Mutating a nanobody against a DUF4440 domain-containing protein

The target is a DUF4440 domain-containing protein from Gammaproteobacteria. Its site consists mostly of strands, with adjoining loops, and mixes aromatic and charged side chains.

Target sequence: MDNALEQRLKDIQPLLQELWPALARSLTQAELPALEVLGTAPSHIELRKDVYDQTHALFMEWRSALESYLGHLIVHANGRCYAEFDVLCAHPTKPKWVVEAVTAWGQQGAVKTELRLLPALE

Starting nanobody: QLQLVESGGGLVQAGGSMRLSCAASGSPFSPYEGWHRQAPGKQRELVAAIMFDDANYDDSVKGRFTISRDNTKNTVYLQMNSLKVEDTAVYYCARYKYGPGKTTVYWGQGTQVTVSS

Predicted structure:
């Protein structure tokens, strides 16, 4: 029985309970649509040897029913994380900008969020 | 296409200091960046990595090296203090892109650091 993945998922549940609401609040505060994918089961999950520190990171990815990328989350062995989810809509108050993604990083008790913007085309 | 260009290497006496720079241009974006080094006859090894404002260091350089990032210049730095002869290596900057099934590493060309006793 390969229990390592299940144990890592259990260990990070407190982080996830903080992370999902933080991402959702970042969207709400910017008057952006909610992302239904937040907090759902990932389409792909694995433990992967980490280039970051020679340990194993927990990697999760979400894809749409059409197999289009929606977002990913990495949780490193030391508890640090990075999440990124596509938004891909016009910025509500900056018409020359698109919100490409909502991101979060940090660790339990100290999660930060940011919107990644790109100039609109045309 | 992402291009990473290191600068700042050279010759320095043991106990001295040196700052390496890595300027990035192009895509893809990733918040994960780092420095690796390869000494003659050895495998390339991680020295330091940074994700936004969070840094991690190999034990051999903790307290002596500092990785930092200037987002306005899209540049990552490695400040190396109290240099030792065993720090002699080619130093490579890297950007890491995590994806399904693999992590892609984008490498610079490398810059030589030589520490003389």
């Amino acid at each position: 029985m390969d229990n390592a993945l299940e144990q890592r998922l259990k260990d990070i549940q407190p982080l996830l309970q903080e992370l999902w609401p933080a991402l959702a609040r970042s969207l709400t505060q910017a008057e952006l649509p909610a992302l239904e994918v937040l907090g759902t089961a990932p389409s792909h999950i694995e433990l992967r040897k980490d280039v970051y520190d020679q340990t194993h990171a927990l990697f999760m990815e979400w894809r749409s029913a059409l197999e289009s990328y929606l977002g990913h989350l990495i949780v490193h062995a030391n508890g640090r994380c990075y999440a990124e989810f596509d938004v891909l809509c016009a910025h509500p108050t900056k018409p020359k900008w698109v919100v490409e993604a909502v991101t979060a990083w940090g660790q339990q008790g100290a999660v930060k969020t940011e919107l990644r913007l790109l100039p609109a085309l045309e | 296409q992402l291009q990473l260009v290191e600068s700042g290497g050279g010759l320095v006496q043991a106990g001295g200091s040196m700052r390496l720079s890595c300027a990035a241009s192009g895509s893809p974006f990733s918040p994960y960046e780092g420095w690796h080094r390869q000494a003659p006859g050895k495998q390339r090894e991680l020295v330091a990595a940074i994700m936004f404002d969070d840094a991690n260091y190999d034990d051999s350089v903790k307290g002596r090296f500092t990785i930092s990032r200037d987002n306005t210049k899209n540049t990552v730095y490695l400040q190396m203090n109290s240099l030792k002869v065993e720090d002699t290596a080619v130093y490579y900057c890297a950007r890491y892109k995590y994806g399904p099934g693999k992590t892609t590493v984008y490498w610079g060309q490398g810059t030589q650091v030589t520490v003389s006793s």

All structures and outcomes here are computed rather than measured, with each effect judged by comparing predicted interfaces. Residues are numbered sequentially along each chain, without an antibody numbering scheme. Each round makes one mutation in the parent sequence, meaning the best binder so far.

1. Problem: Does changing Asp53 to Trp in CDR2 give a binder that outperforms the parent sequence? Solution: No, they are predicted to perform alike. Aspartate forms a salt bridge with target Lys112, while tryptophan finds no lasting partner. The bridge appears dispensable in this setting, but the mutation is not kept.

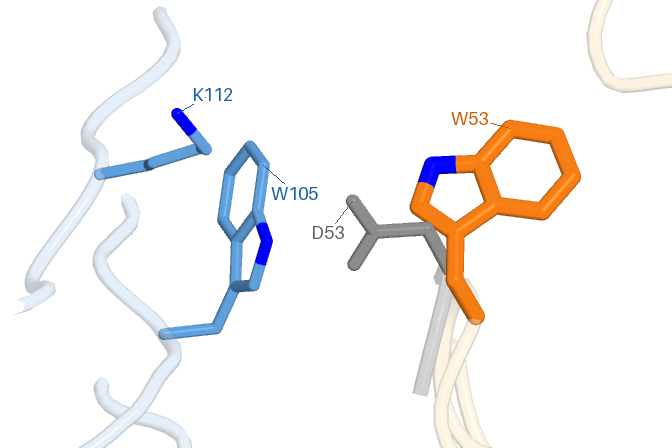
Binder Asp53 (gray) to Trp (orange), with target Trp105 and Lys112 in blue. Dashes in these pictures mark polar contacts in a single prediction; the description keeps to bonds found in a majority of the models.

2. Problem: Is the interaction likely to be reinforced by Gly99 to Ala in CDR3? Solution: No, it is predicted to weaken. The backbone hydrogen bond to target Arg48 survives, but packing on target Phe59 and Arg116 is lost elsewhere, despite gains at Tyr52 and His76. The added methyl group may shift the loop, and glycine stays.

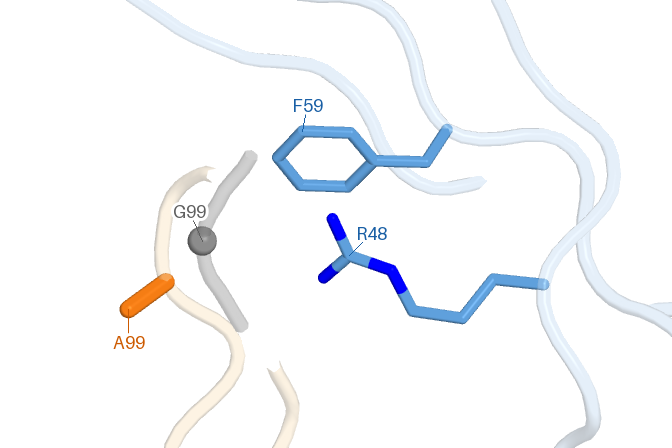
Gly99 to Ala, with target Arg48 and Phe59.

3. Problem: Can I order Tyr98 to Leu in CDR3 without worrying about losing binding? Solution: No, predicted binding drops sharply. Tyrosine hydrogen-bonds to target Asp50 and rests against Phe59 and Ile74. With leucine, the binder cannot be placed reliably. Leucine lacks both the ring and the hydroxyl, and either loss could matter.

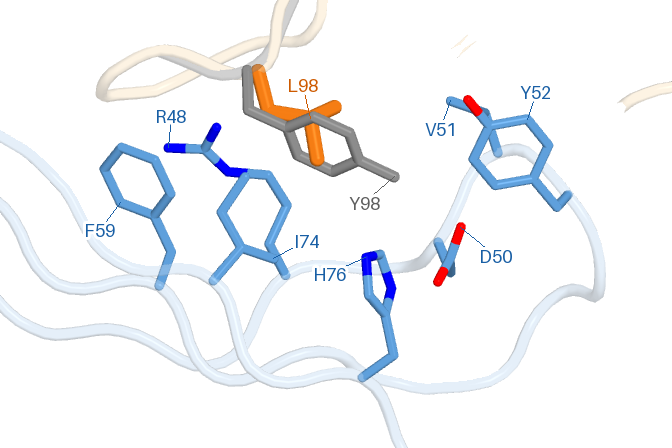
Tyr98 to Leu, with target Asp50, Phe59, Ile74 and their neighbours.

4. Problem: Does Ile50 to Tyr in CDR2 outperform the parent sequence? Solution: No, it is predicted to underperform. Both side chains only graze target Tyr52, and nearby binder residues even gain polar contacts. The contacts do not explain this result.

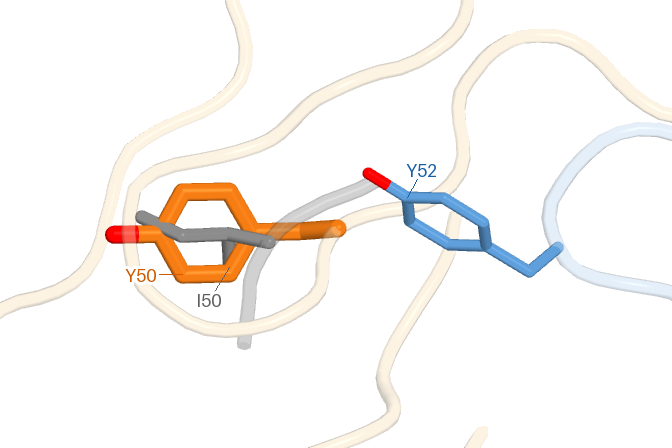
Ile50 to Tyr, with target Tyr52.

5. Problem: Is binder Thr103 to Asn, in CDR3, likely to reinforce the interaction? Solution: No, the prediction leaves it about as it is. Asparagine preserves threonine's hydrogen bond to target Arg48 and its contact with Val51, so either small polar residue seems to serve. An extra hydrogen bond to the backbone of target Lys49 brings no clear benefit, and threonine stays.

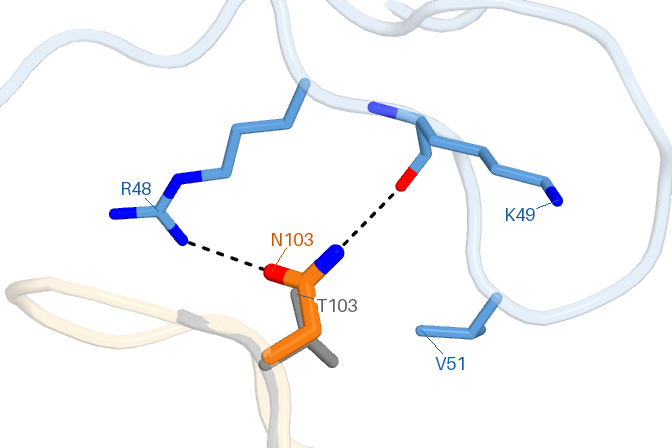
Binder Thr103 to Asn, with target Arg48, Lys49 and Val51.

6. Problem: Can I order Asn56 to Phe in CDR2 without sacrificing binding? Solution: Yes, binding is expected to hold steady. Asparagine lies against target Tyr52, whereas phenylalanine merely brushes target Asn78 and Arg80. Binder Leu46 and Tyr96 pick up contact with Tyr52, which may compensate. The parent sequence is unchanged.

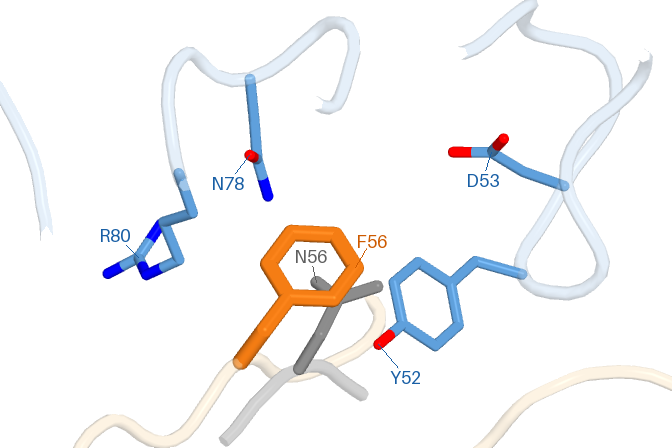
Asn56 to Phe, with target Tyr52, Asp53, Asn78 and Arg80.

7. Problem: Does Tyr98 to Arg outperform the parent sequence? Solution: No, it is predicted to do far worse. No dependable binding arrangement emerges. Arginine could in principle pair with target Asp50, but its flexible, charged side chain probably cannot replace a ring against target Phe59 and Ile74. Together with leucine, this suggests a need for tyrosine's combination of shape and hydrogen bonding.

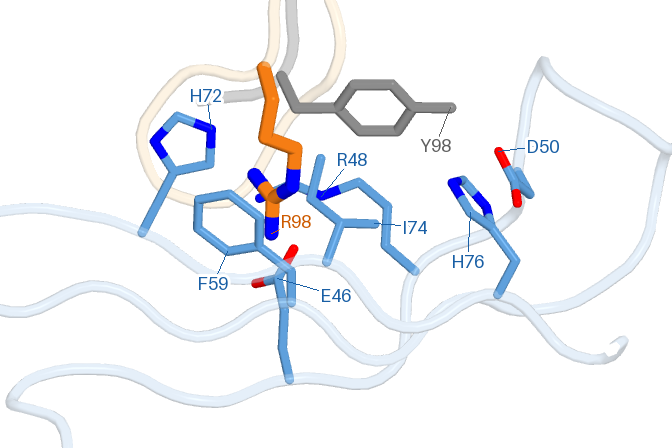
Tyr98 to Arg, laid onto the parent's pose, with target Asp50, Phe59 and Ile74.

8. Problem: Is the interaction likely to be reinforced by Met51 to Ile in CDR2? Solution: Yes, it is predicted to strengthen. Methionine only skims target Arg80, Cys81, Tyr82 and Trp105, while isoleucine settles against Tyr82. Binder Leu46 and Tyr96 also gain contact with target Tyr52, although binder Tyr98 leaves target Phe59. The stiffer, branched side chain plausibly fits the aromatic surface better. Ile51 joins the parent sequence.

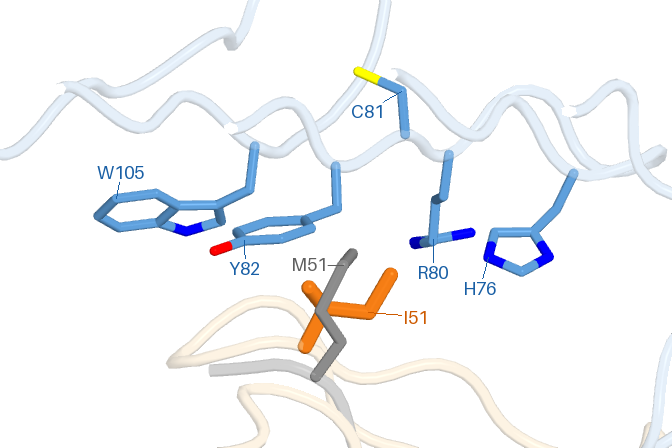
Met51 to Ile, with target His76, Arg80, Cys81, Tyr82 and Trp105.

9. Problem: Can I order binder Asp53 to Met without risking binding? Solution: No, predicted binding falls steeply. In the current parent, aspartate hydrogen-bonds to target Trp105, forms a salt bridge with Lys112 and packs against both. Methionine retains only a faint touch on Trp105. Since tryptophan is tolerated in round 1, aspartate may matter more now that it is more fully engaged, though the two replacements also differ.

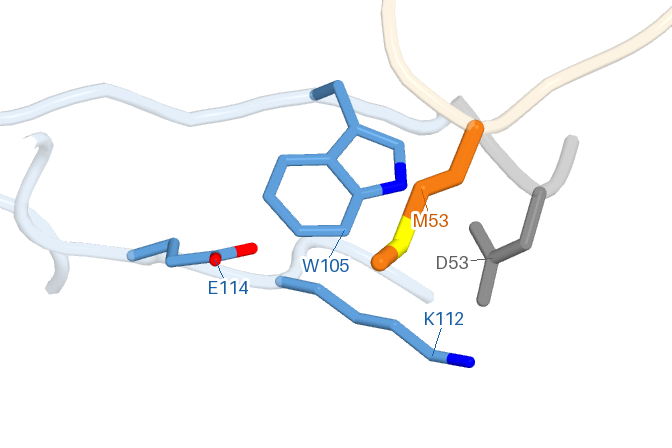
Binder Asp53 to Met, with target Trp105, Lys112 and Glu114.

10. Problem: Does Tyr96 to Arg in CDR3 outperform the parent sequence? Solution: No, it is predicted to underperform by a wide margin. Tyrosine covers target Val51 and Tyr52, and the arginine variant has no trustworthy placement. This largely nonpolar loop patch probably suits a ring better than a charge.

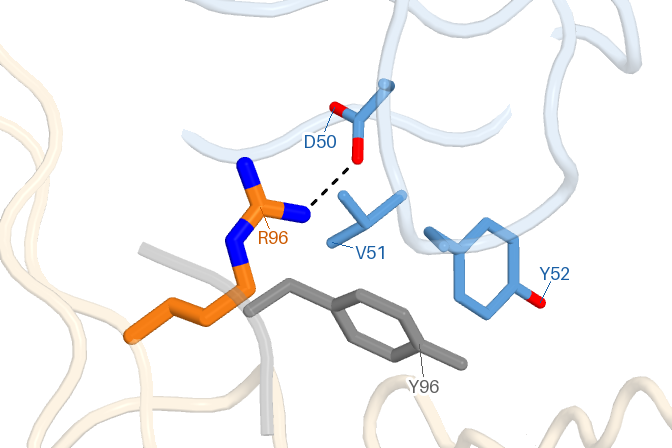
Tyr96 to Arg, with target Asp50, Val51 and Tyr52.

11. Problem: Is Pro100 to Gly in CDR3 likely to reinforce the interaction? Solution: No, the modelled interaction is severely undermined. Proline's packing against target Glu61 gives way to a backbone hydrogen bond, and binder Gly99 loses its bond to target Arg48. Replacing the most constrained residue with the most flexible may loosen the loop.

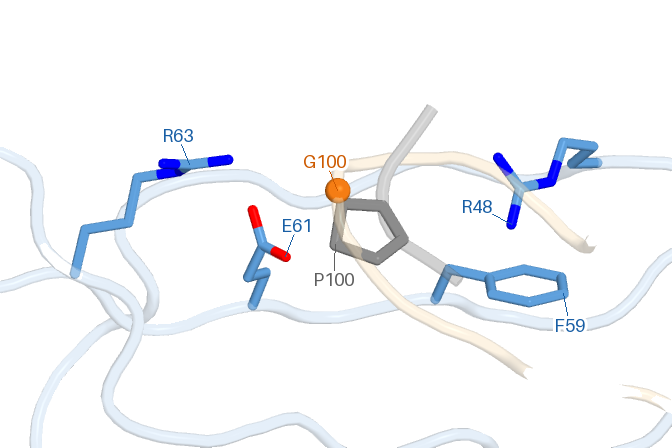
Pro100 to Gly, with target Arg48, Phe59, Glu61 and Arg63.

12. Problem: Can I order Phe52 to Pro in CDR2 and still keep binding? Solution: No, a large drop is predicted. Phenylalanine spans target Tyr82 and Trp105, but proline reaches only Trp105, and binder Ile51 also comes off Tyr82. The missing ring is a likely cause, perhaps compounded by proline's backbone restriction.

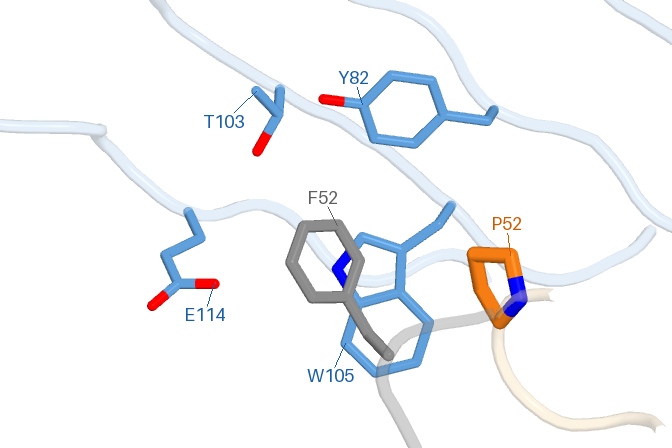
Phe52 to Pro, with target Tyr82, Thr103, Trp105 and Glu114.

13. Problem: Does Phe52 to Trp outperform the parent sequence? Solution: No, its predicted binding is much poorer. Tryptophan keeps target Trp105 and reaches Glu114, but gives up Tyr82. Aromatic character alone therefore seems insufficient, as the larger ring apparently cannot sit where phenylalanine does.

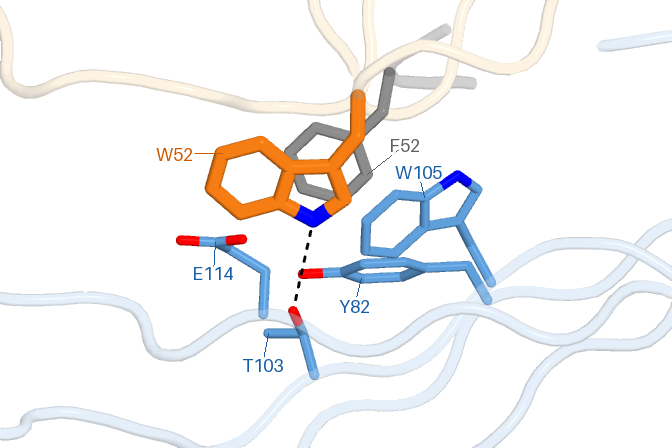
Phe52 to Trp, with target Tyr82, Thr103, Trp105 and Glu114.

14. Problem: Is the interaction likely to be reinforced by binder Thr103 to Val? Solution: No, it is expected to weaken. Valine resembles threonine in shape but has no hydroxyl. It loses the hydrogen bond to target Arg48 and the packing on Val51, and hardly reaches Asp50. Binder Gly99 also lets go of Arg48. Given the earlier tolerance of asparagine, hydrogen bonding looks like the useful property here.

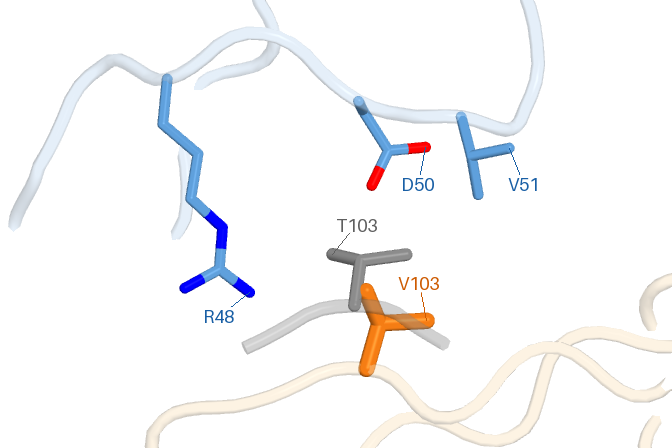
Binder Thr103 to Val, with target Arg48, Asp50 and Val51.

15. Problem: Can I order Asp54 to Leu in CDR2 without worrying about losing binding? Solution: Yes, binding is predicted to improve. The salt bridge to target Arg80 disappears, but leucine still lies against Arg80, extends to Trp105 and Gly106, and uses its backbone to hydrogen-bond to target Tyr52. Binder Tyr32 meanwhile trades target His76 and Tyr82 for hydrogen bonds to Asp50 and the Tyr52 backbone. Broader packing and these new bonds may outweigh the lost charge pair. Leu54 is carried forward.

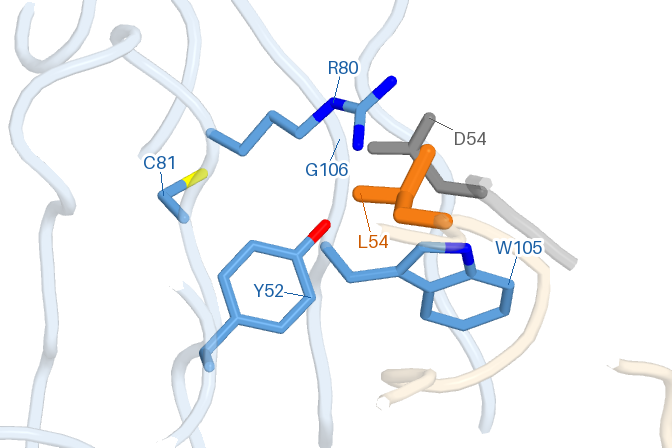
Asp54 to Leu, with target Tyr52, Arg80, Trp105 and Gly106.

16. Problem: Does Phe52 to Ser outperform the parent sequence? Solution: No, it is predicted to fall far behind. Phenylalanine now contacts target Tyr82, Thr103 and Trp105, of which serine keeps only Trp105. Binder Tyr32 also loses its new hydrogen bonds. Like proline and tryptophan, serine misses Tyr82, which suggests that spanning both target rings is important.

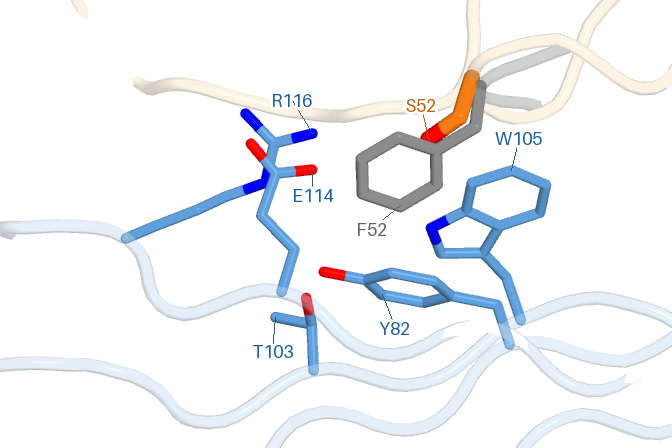
Phe52 to Ser, with target Tyr82, Thr103, Trp105 and their neighbours.

The best design overall combines Met51 to Ile with Asp54 to Leu. It is predicted to bind far better than the starting nanobody, and its interface is modelled with confidence.

Final sequence: QLQLVESGGGLVQAGGSMRLSCAASGSPFSPYEGWHRQAPGKQRELVAAIIFDLANYDDSVKGRFTISRDNTKNTVYLQMNSLKVEDTAVYYCARYKYGPGKTTVYWGQGTQVTVSS

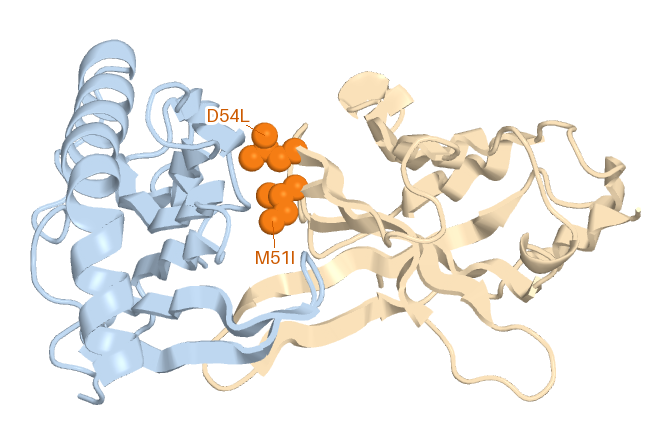
The final complex, with the target pale blue, the binder pale orange, and binder Ile51 and Leu54 as orange spheres.

In CDR2, the predictions favor well-fitted hydrophobic side chains: Ile51 against target Tyr82, Phe52 across target Tyr82 and Trp105, and Leu54 over target Arg80, Trp105 and Gly106. With Ile51 present, they also favor keeping binder Asp53 as a partner for target Trp105 and Lys112.

In CDR3, they favor Tyr96 on target Val51, and Tyr98 bonding to target Asp50 while covering Phe59 and Ile74. Binder Gly99 and Pro100 are best retained, probably for loop shape. A small polar residue is preferred at binder position 103, although it makes no steady contact in the final model.

The predictions argue against arginine at binder positions 96 or 98, leucine at 98, tyrosine at 50, methionine at 53, valine at 103, and both the smaller and larger replacements tried for Phe52. Extra polar contacts alone do not reliably help, and this site appears to reward close packing around its aromatic residues.